Student: How can a small protein grip a mostly helical surface where oily side chains lie among polar and charged ones? Covering the oily ones is favorable, but burying polar groups costs them their water. The target is a four helix bundle protein from a Bacteroidota bacterium, and the binder has 72 residues.

Target: MQNQHFISWTETFTQNIMLSTFRTDGNHVERFIHDKLNDSVIYLNKICKKMHESETISGFYNLLCVYVQETKNCLYWYERSLDYELADLNNSRILLNQGKSMLSVLEATLKVINLQEKIN

Starting binder: DEPEELVEQAVEILEKAMENGDENEEDGDEKFIELLARPAEESDSKEAADAIIQRIYLLMFYRKLRAREEAR

Modelled complex:
């Protein structure tokens, strides 16, 4: 079964995000951004694993929707981390493009399921 | 590469696979993979190829869930 490929893809993305961030004793705003990014990374990986444990189309679809939203949240806090110089700019284009590719795949999959199941 | 084209292609592939896969699940899986893998092989970037492959894996997972529910 090939579901481990998508889990590994998510893990690689989130690991690269975490490796690119600087640990800081910054002010309250900088610590808040860092904490939100870290929480998003953890939750994204949790959702990905639950998604591949789905036994129904409805459960899988609902988790895909959450995955899309959490990927957007992860990219948002990563961008805030870049704005506040809490993350390395050198790899930022690659990581942003990877996150956008993940969103494209997830949204395309949702559209296919919507058409096949006629969920409107 | 536009979302609408990808959706239409995926729907056509799923419909074709369901017609062929009902009689022989293993052969259906192989044909499904072959139909979806060609765009990845023709891709000119590793990132684009990876995205196509991940789409294939997600759609294969969905196809199996649908087949399971239809068997009930």
């Amino acid at each position: 079964m090939q579901n481990q490929h998508f889990i590994s893809w998510t893990e690689t993305f989130t690991q690269n995000i975490m490796l690119s961030t600087f640990r800081t004793d910054g002010n309250h705003v900088e610590r808040f951004i860092h904490d939100k990014l870290n929480d998003s990374v953890i939750y994204l990986n949790k959702i990905c694993k639950k998604m591949h444990e789905s036994e129904t189309i409805s459960g899988f679809y609902n988790l895909l929707c959450v995955y899309v939203q959490e990927t957007k949240n992860c990219l948002y806090w990563y961008e805030r981390s870049l704005d506040y110089e809490l993350a390395d700019l050198n790899n930022s284009r690659i990581l942003l493009n990877q996150g956008k590719s993940m969103l494209s795949v997830l949204e395309a999959t949702l559209k296919v399921i919507n058409l096949q199941e006629k969920i409107n | 590469d536009e979302p609408e084209e990808l959706v239409e292609q995926a729907v056509e592939i799923l419909e074709k696979a369901m017609e062929n896969g009902d009689e022989n699940e293993e052969d259906g899986d192989e044909k499904f993979i072959e139909l979806l893998a060609r765009p990845a092989e023709e891709s000119d970037s590793k990132e684009a190829a990876d995205a196509i492959i991940q789409r294939i894996y997600l759609l294969m997972f969905y196809r199996k869930l649908r087949a399971r529910e239809e068997a009930r």

Tutor: It has to match both shape and chemistry. Every structure and binding effect here is a computer model's presumably sensible guess, and none is measured.

Student: The first round swaps the binder's valine 11 to threonine in helix 1, and arginine 55 to serine, tyrosine 62 to lysine and glutamate 69 to serine in helix 3. Is this a stronger binder?

Tutor: The starting design, our baseline, has no reliable placement on the target, so its contacts are unknown. The variant is predicted to be weaker, with no settled contacts to explain why.

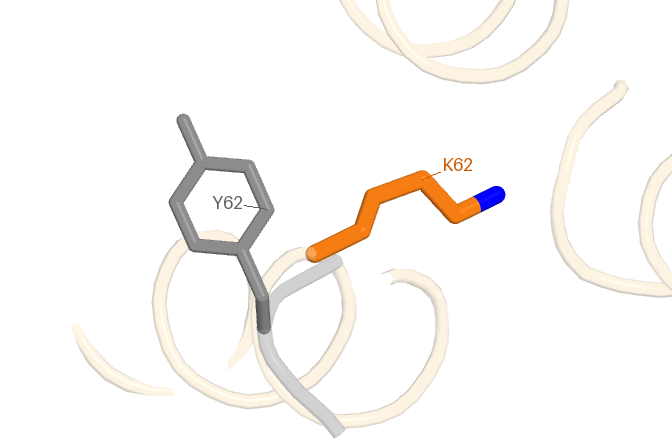
Tyrosine 62 to lysine, with the old side chain gray and the new orange; target residues, blue in close-ups, are too distant to appear. The close-ups each come from a single predicted structure, whose polar contacts are dashed; the text follows the consensus of the predictions, so the two can differ.

Student: Is binding lower or higher after glutamate 15 to tyrosine in helix 1, with tyrosine 62 to methionine, leucine 65 to alanine and arginine 66 to histidine in helix 3?

Tutor: Lower, by prediction, and the placement stays uncertain.

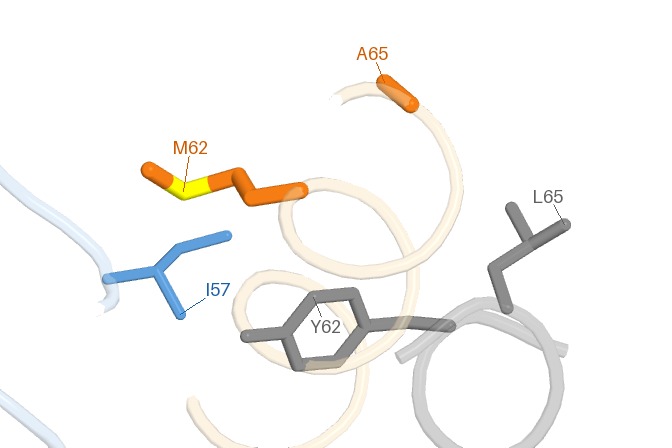
Tyrosine 62 to methionine and leucine 65 to alanine, near target Ile57.

Student: Does pairing glutamate 47 to aspartate, also in helix 3, with tyrosine 62 to methionine improve complementarity?

Tutor: No, computed binding worsens, again without a dependable interface to interpret.

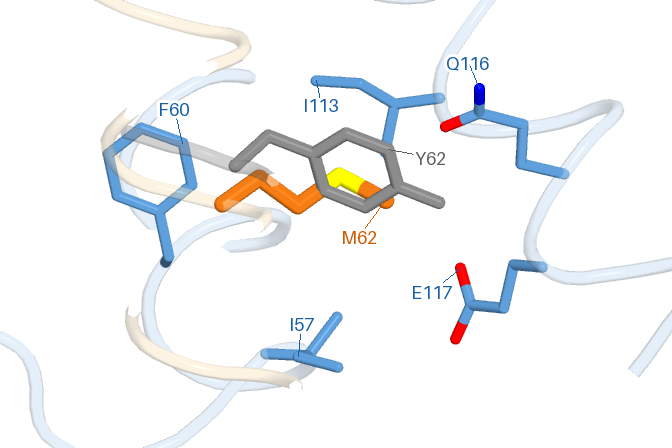
Tyrosine 62 to methionine, with target Ile57, Phe60 and Ile113.

Student: Do tyrosine 57 to aspartate and arginine 66 to valine, on that same binder helix, help, or are they a liability?

Tutor: Together they're a predicted liability, for reasons the structure leaves open.

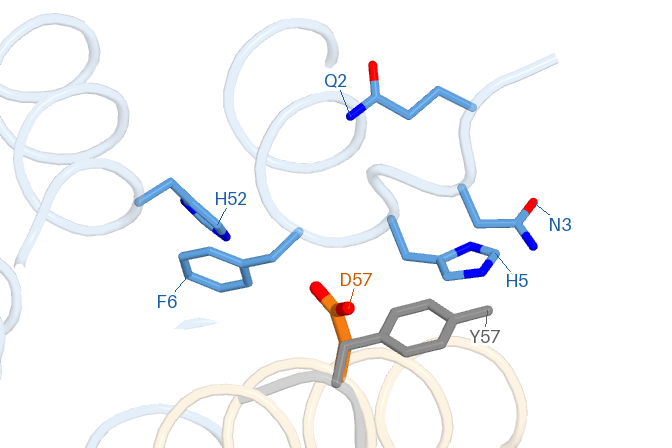
Tyrosine 57 to aspartate, beside target Gln2, His5 and Phe6.

Student: What follows from glutamate 47 to asparagine with phenylalanine 61 to asparagine, both in helix 3?

Tutor: Decline, as modelled. The binder still finds no definite seat.

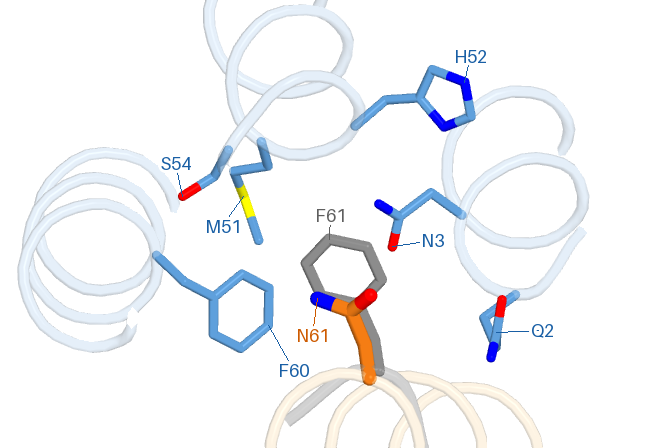
Phenylalanine 61 to asparagine, near target Met51, His52 and Phe60.

Student: Is valine 7 to alanine in helix 1, with tyrosine 62 to phenylalanine, an upgrade?

Tutor: No, it's a predicted downgrade, with no trustworthy contacts. The starting design remains the baseline.

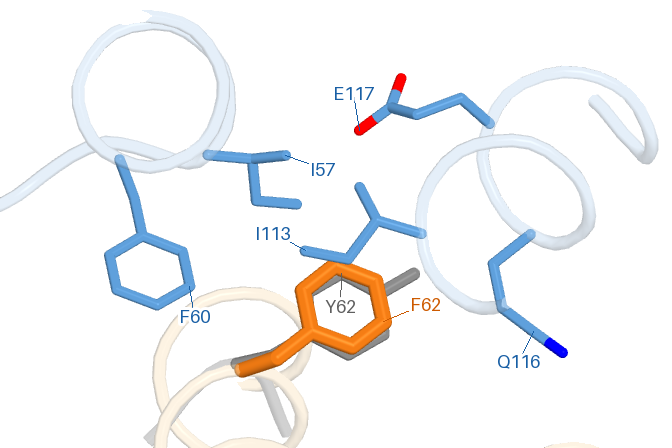
Tyrosine 62 to phenylalanine, with target Ile57, Ile113 and Glu117.

Student: Do glutamate 19 to arginine in helix 1 and arginine 55 to tyrosine make a stronger binder?

Tutor: Yes, stronger in the prediction, and this becomes the baseline. The binder now has a defined position, with its Tyr55 against target Val105, Ala108 and Thr109. An aromatic ring plausibly suits that largely nonpolar patch better than a charged arginine or a small serine. Binder Arg19 makes no lasting contact, though neither swap is tested alone.

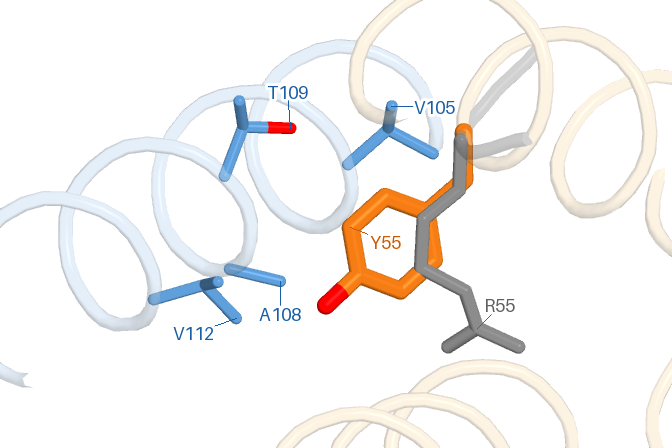
Arginine 55 to tyrosine, beside target Val105, Ala108 and Thr109.

Student: Is binding lower or higher after glutamate 15 to isoleucine, plus tyrosine 57 to threonine, lysine 64 to tyrosine and arginine 68 to lysine in helix 3?

Tutor: In the baseline, Glu15 has no regular partner, Tyr57 rests on target Gln2 and His5, and Lys64 and Arg68 graze target Gln2 and Glu55, respectively. Predicted binding is lower. The placement becomes uncertain, perhaps through losing the Tyr57 ring, but any of the swaps could contribute.

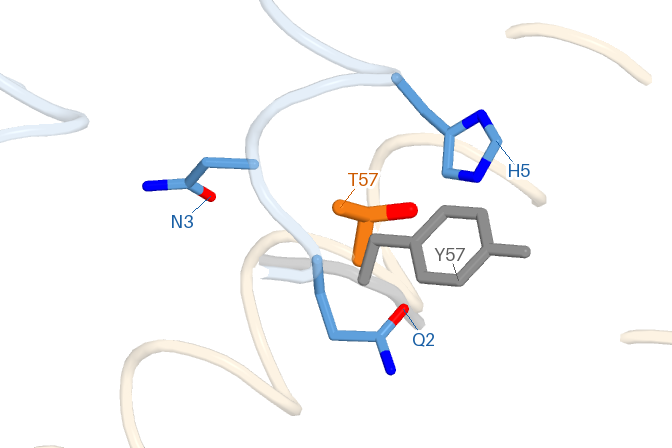
Tyrosine 57 to threonine, near target Gln2, Asn3 and His5.

Student: Do glycine 28 to valine in helix 2 and glutamine 54 to glycine in helix 3 improve the fit?

Tutor: Gly28 has no steady contact, while Gln54 lies against target Phe6 and Trp9 and hydrogen-bonds to the Phe6 backbone. Modelled binding worsens. Val28 stays unengaged, and Gly54 only brushes target His5 and Phe6. Binder Met18 gains target Gln116 and the Asp50 backbone bonds to target His5, while binder Met60 leaves target Gln2. Losing the glutamine's bond and packing probably outweighs those gains, and glycine may also loosen the helix.

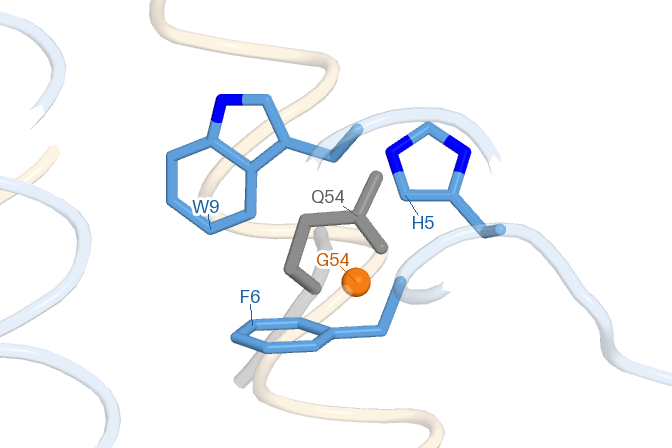
Glutamine 54 to glycine, with target His5, Phe6 and Trp9.

Student: Take glutamate 4 to arginine in helix 1, with glutamate 47 to serine, leucine 59 to tyrosine and tyrosine 62 to serine in helix 3. Benefit or liability?

Tutor: Glu4 has no stable partner. Glu47 meets target Asn97 and bonds to the Gln98 backbone, and Leu59 covers target Val112. Tyr62 nestles among target Ile57, Ile113, Gln116 and Glu117, hydrogen-bonding to the last. The set is a large predicted liability, and no clear placement survives. Serine likely cannot fill the ring's space, and Tyr59 may crowd its site.

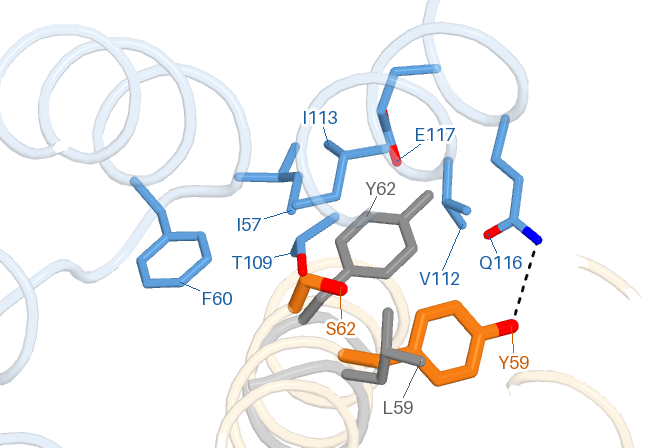
Tyrosine 62 to serine and leucine 59 to tyrosine, near target Ile57, Val112, Ile113 and Glu117.

Student: What is the effect of isoleucine 33 to asparagine in helix 2, with glutamate 47 to leucine?

Tutor: Ile33 has no consistent contact, and Glu47 has those just described. The predicted effect: none, roughly, so the baseline stands. Leu47 leans on target Asn97 and Gln98 without the hydrogen bond. The binder shifts, its Tyr57 trading target His5 for Asn3, Phe6 and a hydrogen bond to His52, and its Met60 leaving target Gln2. Gains and losses may cancel.

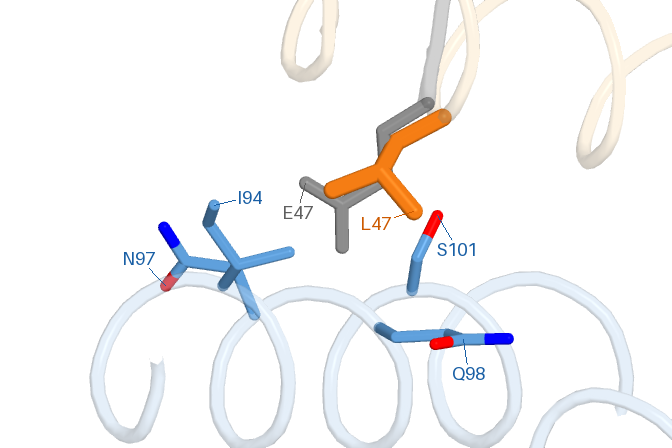
Glutamate 47 to leucine, beside target Asn97 and Gln98.

Student: Are valine 11 to alanine, glutamine 54 to asparagine, arginine 66 to tyrosine and glutamate 69 to arginine an upgrade?

Tutor: Val11 lacks a steady partner, and Gln54 holds target Phe6 and Trp9. Arg66 touches target Ile57 and Gln116 and forms a salt bridge with Glu117, while Glu69 touches target Ile57 and bonds to its backbone. Yes, it's a computed upgrade, and all four carry forward.

Ala11 skims target Val112, and the shorter Asn54 keeps the glutamine's packing and backbone bond. Tyr66 and Arg69 both lie on target Ile57, with Arg69 taking over the salt bridge. Binder Tyr57 also gains target Phe6. Adding a ring beside an oily residue while keeping the charge pair may help, but no swap is isolated.

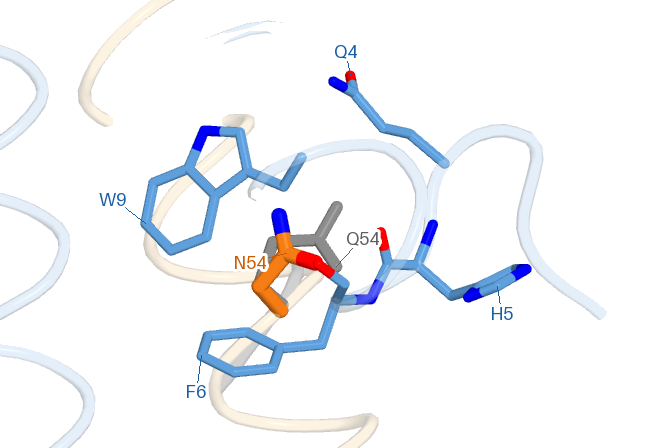
Glutamine 54 to asparagine, with target His5, Phe6 and Trp9.

Student: Is the variant with glutamate 47 to lysine and asparagine 54 to leucine a stronger binder?

Tutor: Glu47 now scarcely reaches target Asn97, while Asn54 bonds to the target's Phe6 backbone. No, it's predicted to be far weaker, and its position becomes unreliable. Leucine is about asparagine's size, but its side chain cannot hydrogen-bond, which is a plausible cause. The charge reversal could matter too.

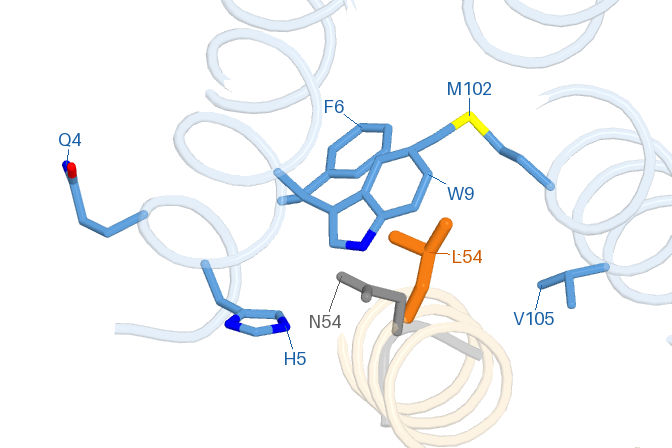
Asparagine 54 to leucine, near target His5, Phe6 and Trp9.

Student: Is binding lower or higher after aspartate 50 to tyrosine and leucine 65 to glutamate, both in helix 3?

Tutor: Asp50 just grazes target Trp9, and Leu65 sits against target Glu55, Ile57 and Phe60. Expected binding is much lower, with no settled arrangement. Glu65 would probably bring negative charge into an oily patch beside another acid, though the bulky Tyr50 may share the blame.

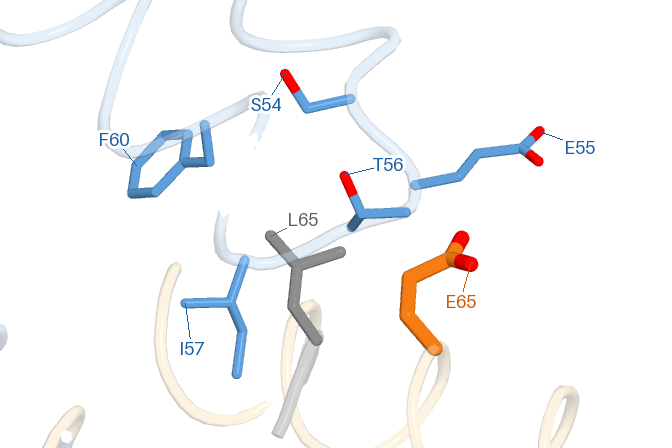
Leucine 65 to glutamate, overlaid beside target Glu55, Ile57 and Phe60.

Student: Do valine 7 to arginine in helix 1 and alanine 37 to glutamate in helix 2 improve complementarity?

Tutor: Val7 touches target Ala108, and Ala37 has no persistent contact. Yes, predicted binding improves greatly, giving a new baseline. Arg7 hydrogen-bonds to target Ser104, while Glu37 stays unengaged. Binder Asp50 now meets target His5, Asn54 bonds to that histidine, and Leu58 reaches target Leu106, although Tyr57 loses target Phe6. Arginine's long reach to a hydroxyl may help seat the binder, but an indirect effect of Glu37 is possible.

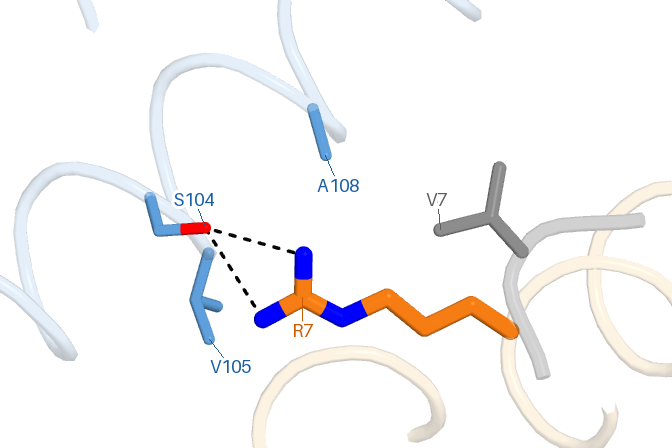
Valine 7 to arginine, overlaid near target Ser104, Val105 and Ala108.

Student: Does leucine 36 to valine in helix 2, with glutamate 47 to leucine, help, or is it a liability?

Tutor: Neither old residue steadily touches the target in this baseline. The pair is a severe predicted liability. Val36 stays unengaged and Leu47 meets target Gln98, but the binder shifts: its Arg7, Met18 and Asp50 lose target Ser104, Gln116 and His5, respectively. Since Leu47 also appears in a neutral round, Val36 may be disturbing the binder's own packing, though the backgrounds differ.

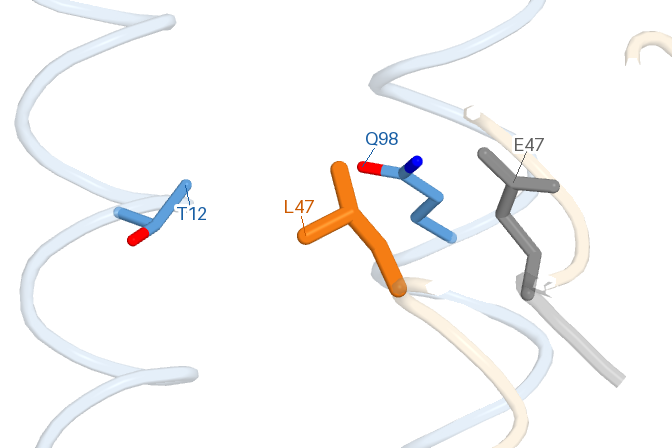
Glutamate 47 to leucine, with target Thr12 and Gln98.

Student: Which design comes out best overall?

Tutor: The one carrying Arg7, Ala11, Arg19, Glu37, Asn54, Tyr55, Tyr66 and Arg69. Its interface is confidently modelled, and it is predicted to bind far better than the start.

Final binder: DEPEELREQAAEILEKAMRNGDENEEDGDEKFIELLERPAEESDSKEAADAIINYIYLLMFYRKLYARREAR

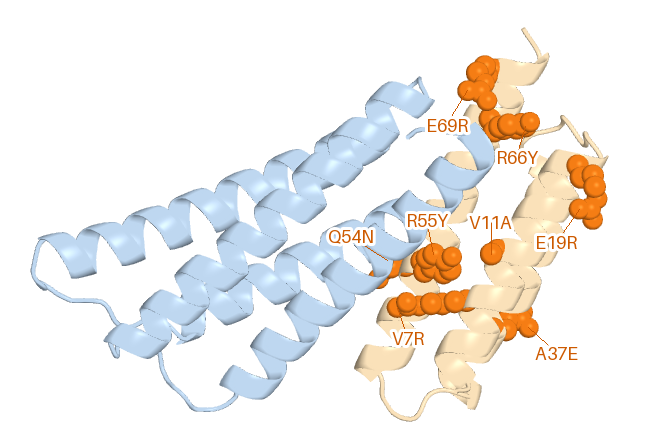
The whole complex, with the target pale blue, the binder pale orange and side chains changed from the start as orange spheres.

Student: What does this target want from a binder?

Tutor: The predictions favor an aromatic and aliphatic face on helix 3. Tyr55 covers target Val105, Ala108 and Thr109, Leu58 reaches target Phe6, Phe60 and Leu106, and Leu59 meets target Val112. Tyr57 rests on target Gln2 and His5, and Phe61 on target His52 and Phe60, while Tyr62, Leu65 and Tyr66 surround target Ile57.

Around that face, they favor matched polar groups: an amide at binder position 54 for the target's Phe6 backbone and His5, Arg7 for target Ser104, and Tyr62 and Arg69 for target Glu117.

They disfavor removing the amide at binder position 54, replacing the rings at 57 or 62 with small polar groups, and putting an acid at 65. Even positions off the interface, such as 36, deserve care. Because the swaps all come in groups, each single-position preference remains an inference.